Client: The target is a DUF433 domain-containing protein: MVADDRITFNPLQCGGRPCVRGMRIRVSDVLDLLAAGLSHADVVAELPDLEPADVVACLRYASALTARPEAAA

The starting binder is an antibody Fv: VH: QVQLVQSGAEVKKPGSSVKVSCKASGYTFSKSSISWVRQAPGQGLEWMGRINVKIGKTNYAQKFQGRVTITADKSTSTAYMELSSLRSEDTAVYYCARILWFKYSPDSRHYWGQGTTVTVSS VL: QSVLTQPPSASGTPGQRVTISCSGSSSNIGSRGLNWYQQLPGTAPKLLIYDTEPDPRGVPDRFSGSKSGTSASLAISGLQSEDEADYYCAAAELAKLGYVFGGGIKLTVL

Computed backbone of the complex, before any changes:
């Protein structure tokens, strides 16, 4: 699954943190629910404006971040 | 015009149970969650628990675990809260509420029922 | 179990700016979803602030929220007599799919 335009950044919204499709739902909110043991369907049930592809997009985004080499200061 | 309409006041004896209803209208009940919050006289708000109506999952505050049961009936758009083994300190106004953890749309709003007074006395 | 702590009362005079505080933990305020509720006497609570922003429908812009670490504040500028109410901070505890309220603070307008 490809990280796509579903992950949005707006300095005036969510403090510029990655969010879902311009909504006030942060990628970290979705990841925290998954870590709490919710299935993808459960996450969409808790955040009804999400689509299943949004949950996958959040996972792909996080995967890409963890794949980056740590940069030296 | 979202409404949450609760059942009427109840007077109960210690050791008994109470079941409060909350009928929802004006939104899609089967795809939502309902929380229950109580407020003892002169005291603050106390979240008791919730049900995700879509999937039937409940979560309870630790204080009420084992005494509270929250259910929902999709066919009547009604949520219920049952509190067992009542004590005098359970005297309170009980609210059902649609509480949103995230404000993710322009029309996101919280809705509260009118409250149900439960009095526990001998 | 996390507890959100608020002072029991506050007061101010019309036109004054007042600040109401709330303290918690990393599992609630430090995570996400801090909200503020206003409760007028004899009524159900009303959402004022989602996170740090006032509810855009029906909440005057003189209400604002802020948070830092595990602490949060509600500020009311240009205090008015109708602001006399109880105020509650509240936060999600997402790992438990739970919610917590602070103890509430009674604001008196003198």
């Amino acid at each position: 699954m490809v990280a796509d335009d579903r992950i949005t950044f707006n300095p005036l919204q969510c403090g510029g943190r990655p969010c879902v499709r311009g909504m006030r739902i942060r990628v970290s909110d979705v990841l925290d629910l998954l870590a709490a043991g919710l299935s993808h369907a459960d996450v969409v049930a808790e955040l009804p404006d999400l689509e299943p592809a949004d949950v996958v997009a959040c996972l792909r985004y996080a995967s890409a971040l963890t794949a980056r080499p740590e940069a030296a200061a | 015009q979202v409404q949450l309409v609760q059942s009427g006041a109840e007077v109960k004896k210690p050791g008994s149970s109470v079941k409060v209803s909350c009928k929802a209208s004006g939104y899609t009940f089967s795809k939502s969650s309902i929380s229950w919050v109580r407020q003892a006289p002169g005291q603050g708000l106390e979240w008791m628990g919730r049900i995700n109506v879509k999937i039937g999952k409940t979560n309870y505050a630790q204080k009420f675990q084992g005494r509270v049961t929250i259910t929902a009936d999709k066919s009547t758009s009604t949520a219920y809260m049952e509190l067992s083994s009542l004590r005098s300190e359970d005297t309170a106004v009980y609210y059902c509420a649609r509480i949103l953890w995230f404000k993710y749309s322009p029309d996101s709003r919280h809705y509260w029922g009118q409250g149900t007074t439960v009095t526990v006395s001998s | 179990q996390s507890v959100l702590t608020q002072p029991p009362s506050a007061s101010g005079t019309p036109g004054q700016r007042v600040t109401i505080s709330c303290s918690g933990s990393s599992s609630n305020i430090g995570s996400r979803g801090l909200n503020w509720y206003q409760q007028l006497p004899g009524t159900a609570p009303k959402l004022l602030i989602y996170d740090t922003e006032p509810d855009p429908r029906g909440v005057p812009d003189r209400f604002s929220g802020s948070k830092s670490g595990t602490s949060a504040s509600l500020a009311i500028s240009g205090l008015q007599s109708e602001d006399e109410a109880d105020y509650y901070c509240a936060a999600a505890e997402l790992a438990k799919l739970g919610y917590v309220f602070g103890g509430g603070i009674k604001l008196t307008v003198l």

Where do they meet?

Consultant: The site combines helical residues, including acidic D29, D32 and E46 and hydrophobic L33, with loop stretches M23 to R26 and L47 to D49. Target residues have no prefix, H: and L: mark the antibody's heavy and light chains, and numbering is sequential along each chain. All structures and binding outcomes here are computed, with no experiment behind them.

Initially, H:R50 and H:N52 engage E46, the aromatic residues of CDR-H3 cover I25, L33 and L47, and CDR-L3 sets leucines against L33 and L38.

Client: What does H:R50Y + H:W101Y + L:D51L + L:L97Y do?

Consultant: Predicted affinity falls sharply. In the starting design, H:R50 forms a salt bridge with E46, H:W101 rests on L33, L:L97 meets L38 and L:D51 grazes R26. The variant cannot be placed reliably, so its contacts are unknown. Removing the positive charge beside E46 is one plausible cost.

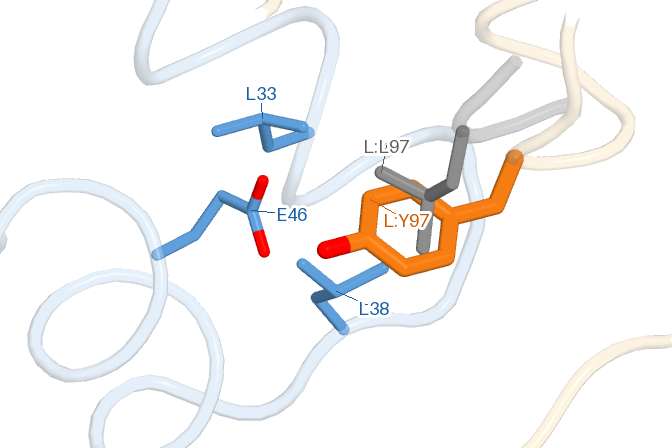
L:L97Y is shown near L33, L38 and E46, with the old side chain gray, the new one orange and target residues blue. Each close-up shows one of several predicted models, with close polar atoms joined by dashes; the text follows the consensus of the predictions, so the two can differ.

Client: How about H:Y104E + L:E53D + L:L94R?

Consultant: It underperforms in silico. H:Y104 and L:L94 originally lie against I25 and L33, while L:E53 has no stable partner. No dependable binding geometry emerges, but charged replacements would presumably suit those hydrophobic surfaces poorly.

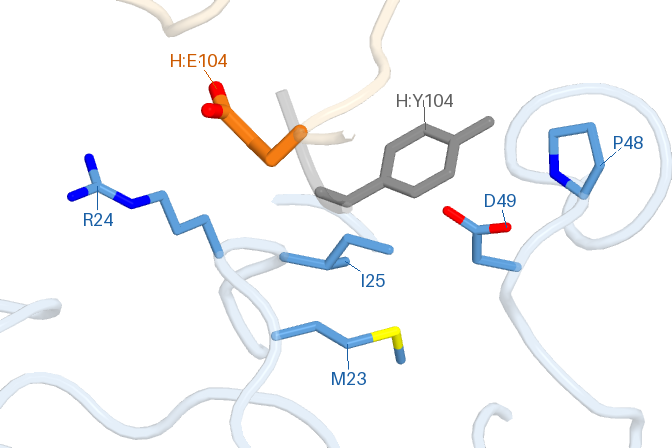
H:Y104E appears with M23, R24, I25, P48 and D49.

Client: And H:N52S + H:Y104I + L:R32W + L:L97N?

Consultant: That is a predicted loss. It replaces the residues that hydrogen-bond to E46 (H:N52), pair with D29 (L:R32), and cover I25 and L38 (H:Y104 and L:L97). Where the variant sits is uncertain, so the cause remains open.

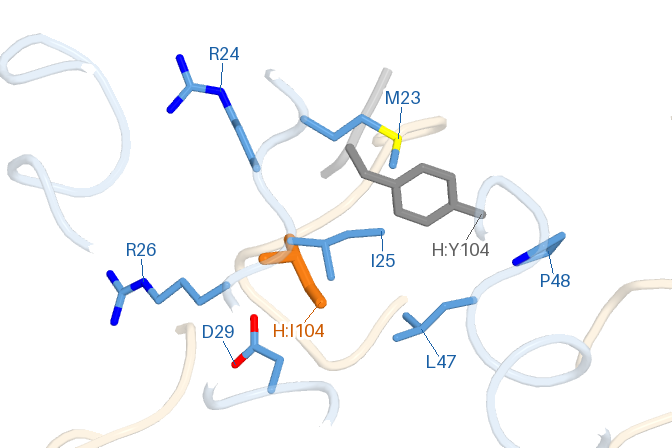
H:Y104I is overlaid on the earlier design's pose, near M23, R24 and I25.

Client: What happens with H:Y104R + L:L94R?

Consultant: The pair is predicted to be damaging. Arginines replace the side chains touching I25 and L33, and no trustworthy pose results. Either charge at H:104 has now accompanied a loss, but both variants contain L:L94R, which could account for both results.

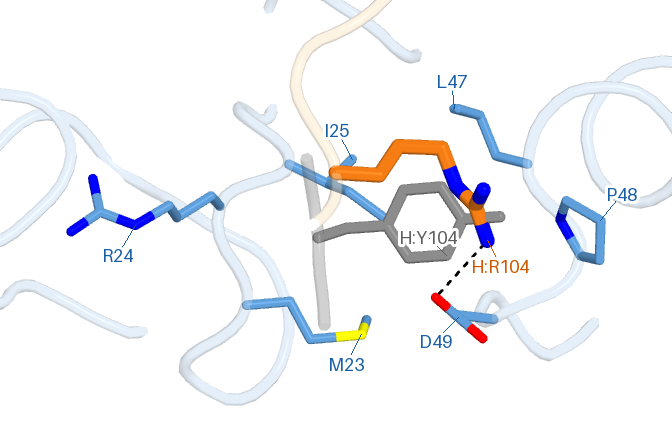
H:Y104R is drawn with M23, R24, I25 and L47 to D49.

Client: What about H:N52Y + H:W101Y + L:E53D + L:L97F?

Consultant: Predicted affinity falls. Bulky rings replace H:N52, which bonds to E46, and L:L97, which touches L38, while the ring against L33 shrinks. Poorer shape matching is possible, though the complex is too uncertain to show it.

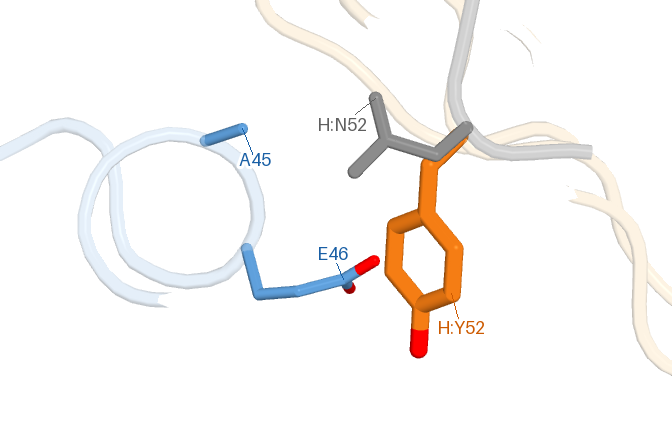
H:N52Y is superimposed on the earlier design's pose beside A45 and E46.

Client: How does H:S33V + H:R50E + H:N52L + L:R32Q fare?

Consultant: It brings a large predicted loss, leaving the starting design as the current lead. H:S33 only brushes E46, but the other original residues supply the salt bridges to E46 and D29 and the hydrogen bond to E46. Without a reliable pose, I can only infer that glutamate at H:50 would also repel E46.

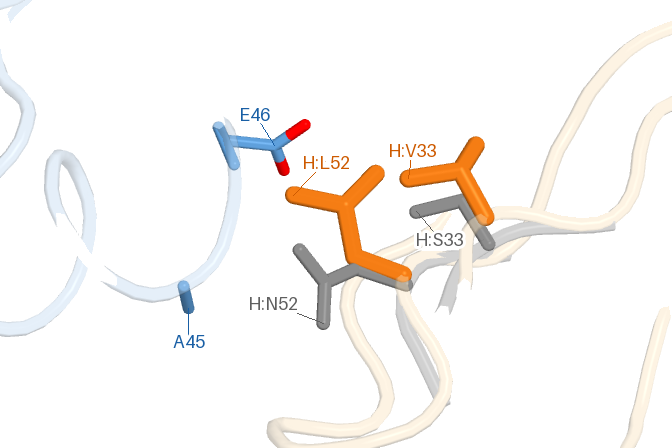
H:N52L and H:S33V are laid onto the earlier design's pose near A45 and E46.

Client: And H:W101F + H:K103Y + L:D55R?

Consultant: Predicted affinity rises, and this becomes the current lead. Where H:K103 merely grazes R24, the tyrosine lies against D49 and hydrogen-bonds to it. H:F101 gives up the tryptophan's L33 contact, and L:55 has no steady partner before or after.

Elsewhere, H:Y104 meets R24, L:D51 forms a salt bridge with R24, the L:S31 backbone bonds to R17, and L:R32 no longer sits close to the like-charged R26. Exchanging a positive charge near R24 for a hydrogen-bonding ring plausibly helps, though no mutation is isolated.

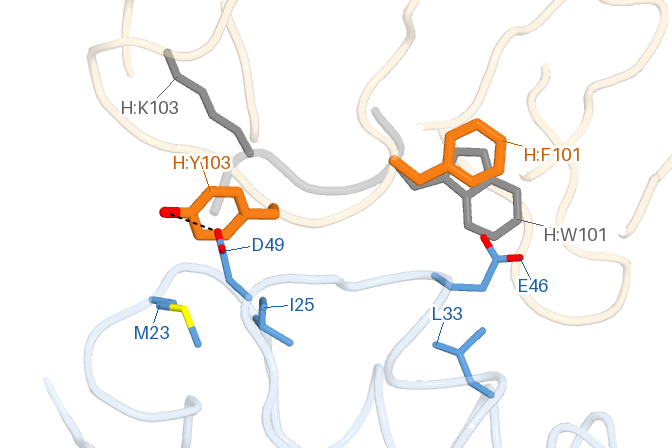
H:W101F and H:K103Y appear with M23, I25, L33, E46 and D49.

Client: What does H:K57H + H:Y103K do?

Consultant: It underperforms the current lead by a wide margin in silico. Restoring lysine trades the D49 interactions for a glancing contact with R24. H:57 stays marginally in touch with D42 but leaves L38, while H:I55 gains contact with D42 and L:L94 loses D32. This supports a role for H:Y103, although the histidine may share the blame.

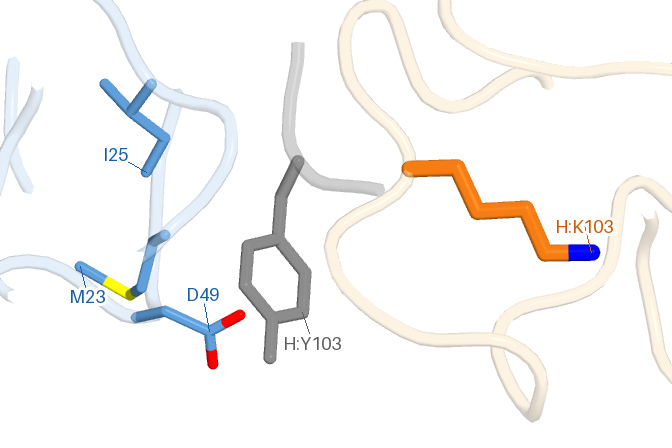
H:Y103K is shown with M23, I25 and D49.

Client: How about H:R50K + L:G33L + L:L94Q + L:L97E?

Consultant: Predicted affinity drops steeply. Lysine preserves the E46 salt bridge, and L:33 still only skims R26. The clearer change is in CDR-L3, where leucines fitted against D32, L33 and L38 give way to polar residues that hardly reach the target. Lost hydrophobic packing is a likely contributor.

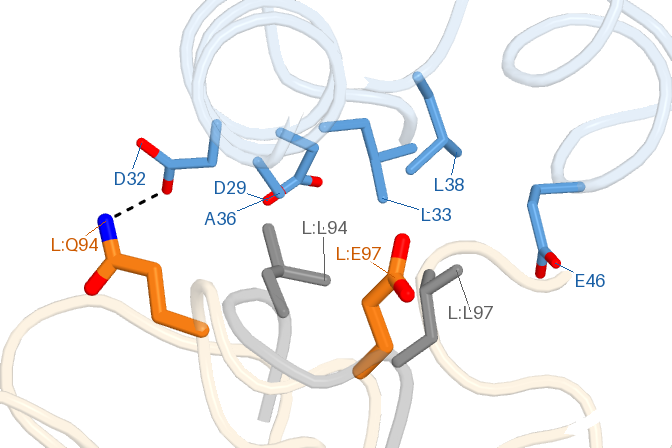
L:L97E and L:L94Q are drawn near D32, L33, A36 and L38.

Client: What about H:F102Y + H:Y104Q + L:R32Y + L:E93V?

Consultant: This is a predicted gain, and all four mutations carry forward. H:F102 touches L33 and L47, whereas tyrosine spans I25, L47, P48 and D49 and hydrogen-bonds to the backbone and side chain of D49. Its hydroxyl seems suited to the polar rim of this hydrophobic patch.

H:104 goes from leaning on R24 to bonding with its backbone and touching M23. L:32 exchanges salt bridges with D29 and D32 for a hydrogen bond to D32, and L:93 makes no steady contact either way. Their individual shares cannot be separated.

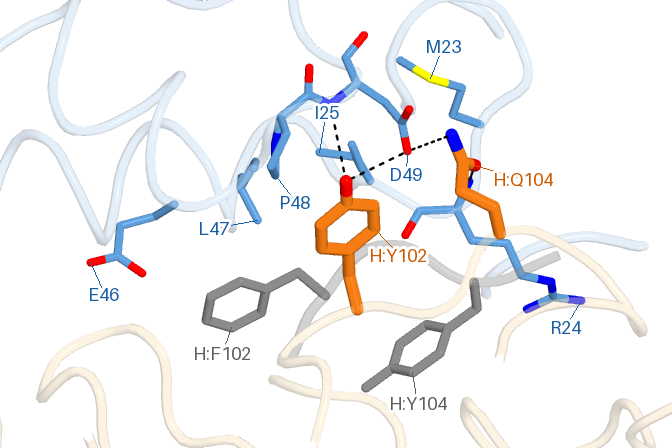
H:F102Y and H:Y104Q appear with M23 to I25 and E46 to D49.

Client: And H:N52V + H:Y102I + L:Y32K?

Consultant: That combination is predicted to be damaging. Valine touches A45 but loses the asparagine's hydrogen bonds to E46 and the A45 backbone. Isoleucine keeps I25 and L47 and adds D29, but releases P48 and D49. L:K32 gains salt bridges to D29 and D32 and a hydrogen bond to S28, apparently too little compensation.

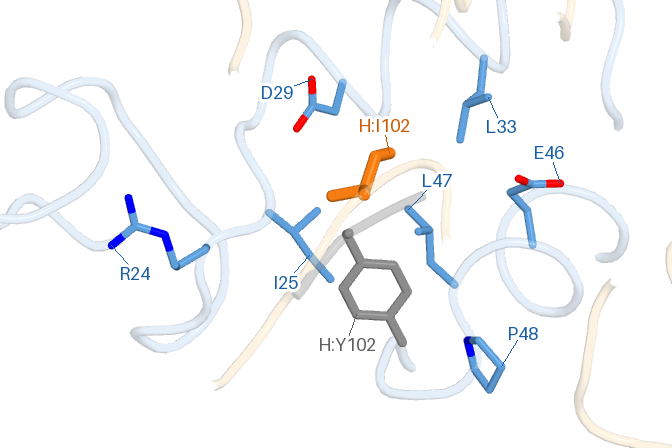
H:Y102I is shown among I25, D29, L47 and P48.

Client: What happens with L:L34A + L:A95L?

Consultant: It outperforms the current lead in silico and takes its place. L:A95 contacts D32, and the longer leucine reaches A35 as well, plausibly covering more of the helix. L:34 has no stable target contact in either form, but the L:Y32 backbone gains a hydrogen bond to R26. The smaller alanine might let CDR-L1 settle differently, so either mutation could contribute.

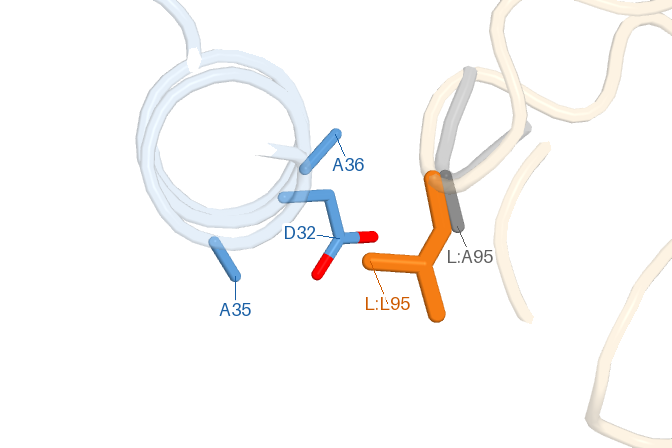
L:A95L is drawn beside D32, A35 and A36.

Client: How does H:N52L + H:Y102F + L:G33Y fare?

Consultant: Predicted affinity falls. H:L52 still touches A45 and E46, and H:F102 still touches I25 and L47, but both positions lose their hydrogen bonds. Unlike glycine, L:Y33 lies against R24 and R26 and bonds to the R24 backbone. However, the L:S31 bond to R17 and the links from L:Y32 and L:D51 to R26 disappear, suggesting that the new ring disturbs its neighbors.

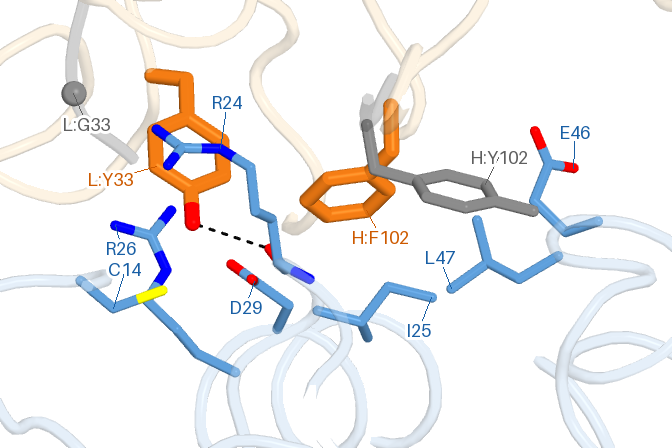
H:Y102F and L:G33Y appear with R24, I25, R26, D29 and L47.

Client: What about H:Y102M + L:L94F?

Consultant: The predicted loss is large. Methionine contacts D29 and L47, abandoning I25, P48 and D49. Phenylalanine at L:94 meets D32 in place of the leucine's D29 and L33. H:N52 also loses its bond to A45, and H:I55 and L:L97 lose packing against A45 and E46 respectively, so the disruption appears to spread.

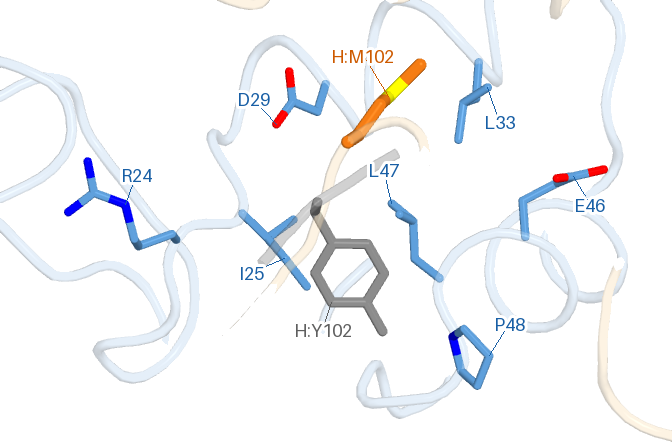
H:Y102M is shown near I25, D29, L47 and P48.

Client: And H:N52V + L:Y32R + L:G98S?

Consultant: It is predicted to be severely damaging. Valine scarcely reaches A45 and E46, the asparagine's hydrogen-bond partners. L:R32 pairs with D29 but forfeits the bonds to D32 and R26 and brings positive charge near R26, probably unfavorably. L:98 remains without a steady contact, while neighboring L:L97 slips off L33 and E46.

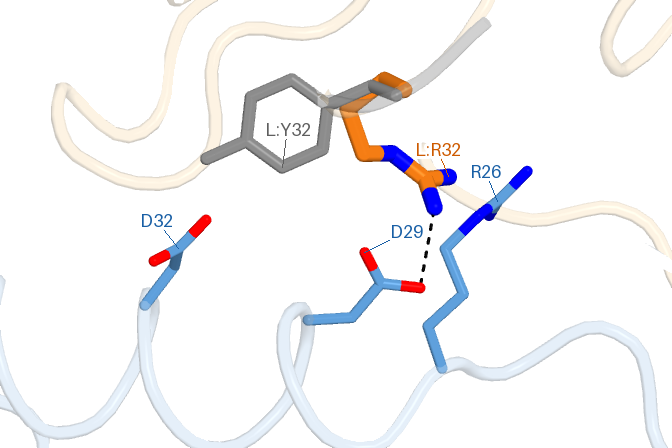
L:Y32R is drawn with R26, D29 and D32.

Client: What does H:R50F + L:Y32F + L:P54A + L:L97I do?

Consultant: Predicted affinity falls sharply. The phenylalanines lack the charge that pairs with E46 and the hydroxyl that bonds to D32. The other mutations alter L:P54, which rests on R24, and L:L97, which spans L33, L38 and E46. The variant has no credible placement from which to read new contacts.

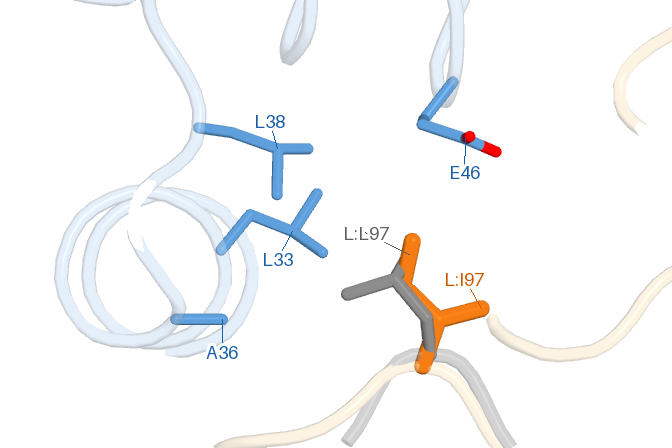
L:L97I is overlaid on the earlier design's pose near L33, A36, L38 and E46.

Client: How about H:F101L + H:Y102A + L:S31D + L:L95K?

Consultant: It underperforms in silico. Alanine only brushes D29 and L47, losing the tyrosine's broad packing and D49 bonds, while H:101 stays marginal at E46. L:D31 retains the backbone bond to R17 but puts negative charge near D32, and L:K95 keeps D32 but loses A35. Reduced packing and charge repulsion may both matter.

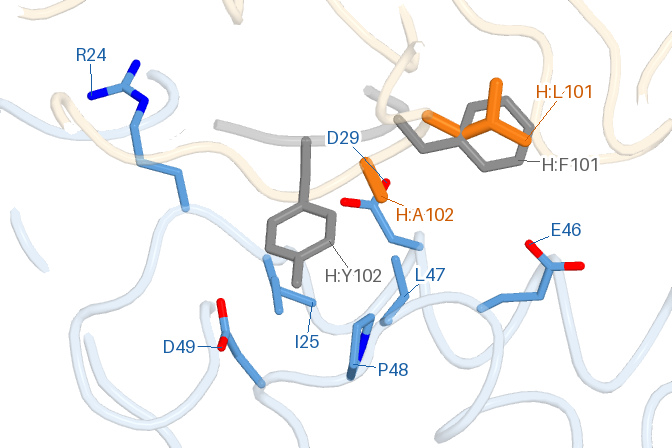
H:Y102A and H:F101L appear with I25, D29 and E46 to D49.

Client: Which design comes out best overall?

Consultant: The current lead, with a large predicted gain over the start. It carries H:W101F + H:F102Y + H:K103Y + H:Y104Q + L:R32Y + L:L34A + L:D55R + L:E93V + L:A95L, and its interface is modelled with confidence.

Its sequence is: VH: QVQLVQSGAEVKKPGSSVKVSCKASGYTFSKSSISWVRQAPGQGLEWMGRINVKIGKTNYAQKFQGRVTITADKSTSTAYMELSSLRSEDTAVYYCARILFYYQSPDSRHYWGQGTTVTVSS VL: QSVLTQPPSASGTPGQRVTISCSGSSSNIGSYGANWYQQLPGTAPKLLIYDTEPRPRGVPDRFSGSKSGTSASLAISGLQSEDEADYYCAAAVLLKLGYVFGGGIKLTVL

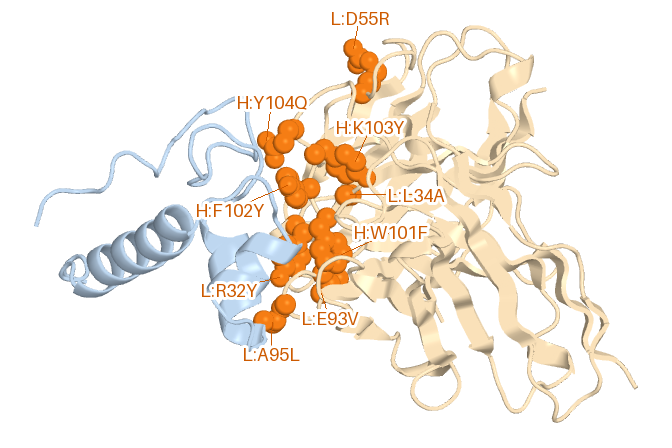
The whole complex shows the target in pale blue and the binder in pale orange, with side chains that differ from the start as orange spheres.

Client: So what does this target want from a binder?

Consultant: The predictions favor hydrophobic packing edged with hydrogen bonds, though mutations come in groups and each positional preference is an inference. In CDR-H3, they favor tyrosine at H:102, covering I25, L47 and P48 while bonding to D49, and neutral, polar glutamine at H:104 for the R24 backbone. H:Y103 accompanies an earlier gain but is not among the final design's main contacts.

Around E46, they favor arginine at H:50 and asparagine at H:52, with H:I55 against D42 and A45. Leucines at L:94, L:95 and L:97 cover the surface around L33, A35 and L38. Acidic L:D51 pairs with R24 and R26, L:P54 rests on R24, the L:S31 backbone bonds to R17, and uncharged L:Y32 links R26 and D32.

The modelled losses argue against replacing H:R50, stripping the hydrogen-bonding groups from H:52 or H:102, or swapping the CDR-L3 leucines for polar or aromatic residues. They also suggest caution with charges at L:31 and L:32, where the target's acidic and basic residues lie close together and a new salt bridge can bring repulsion with it.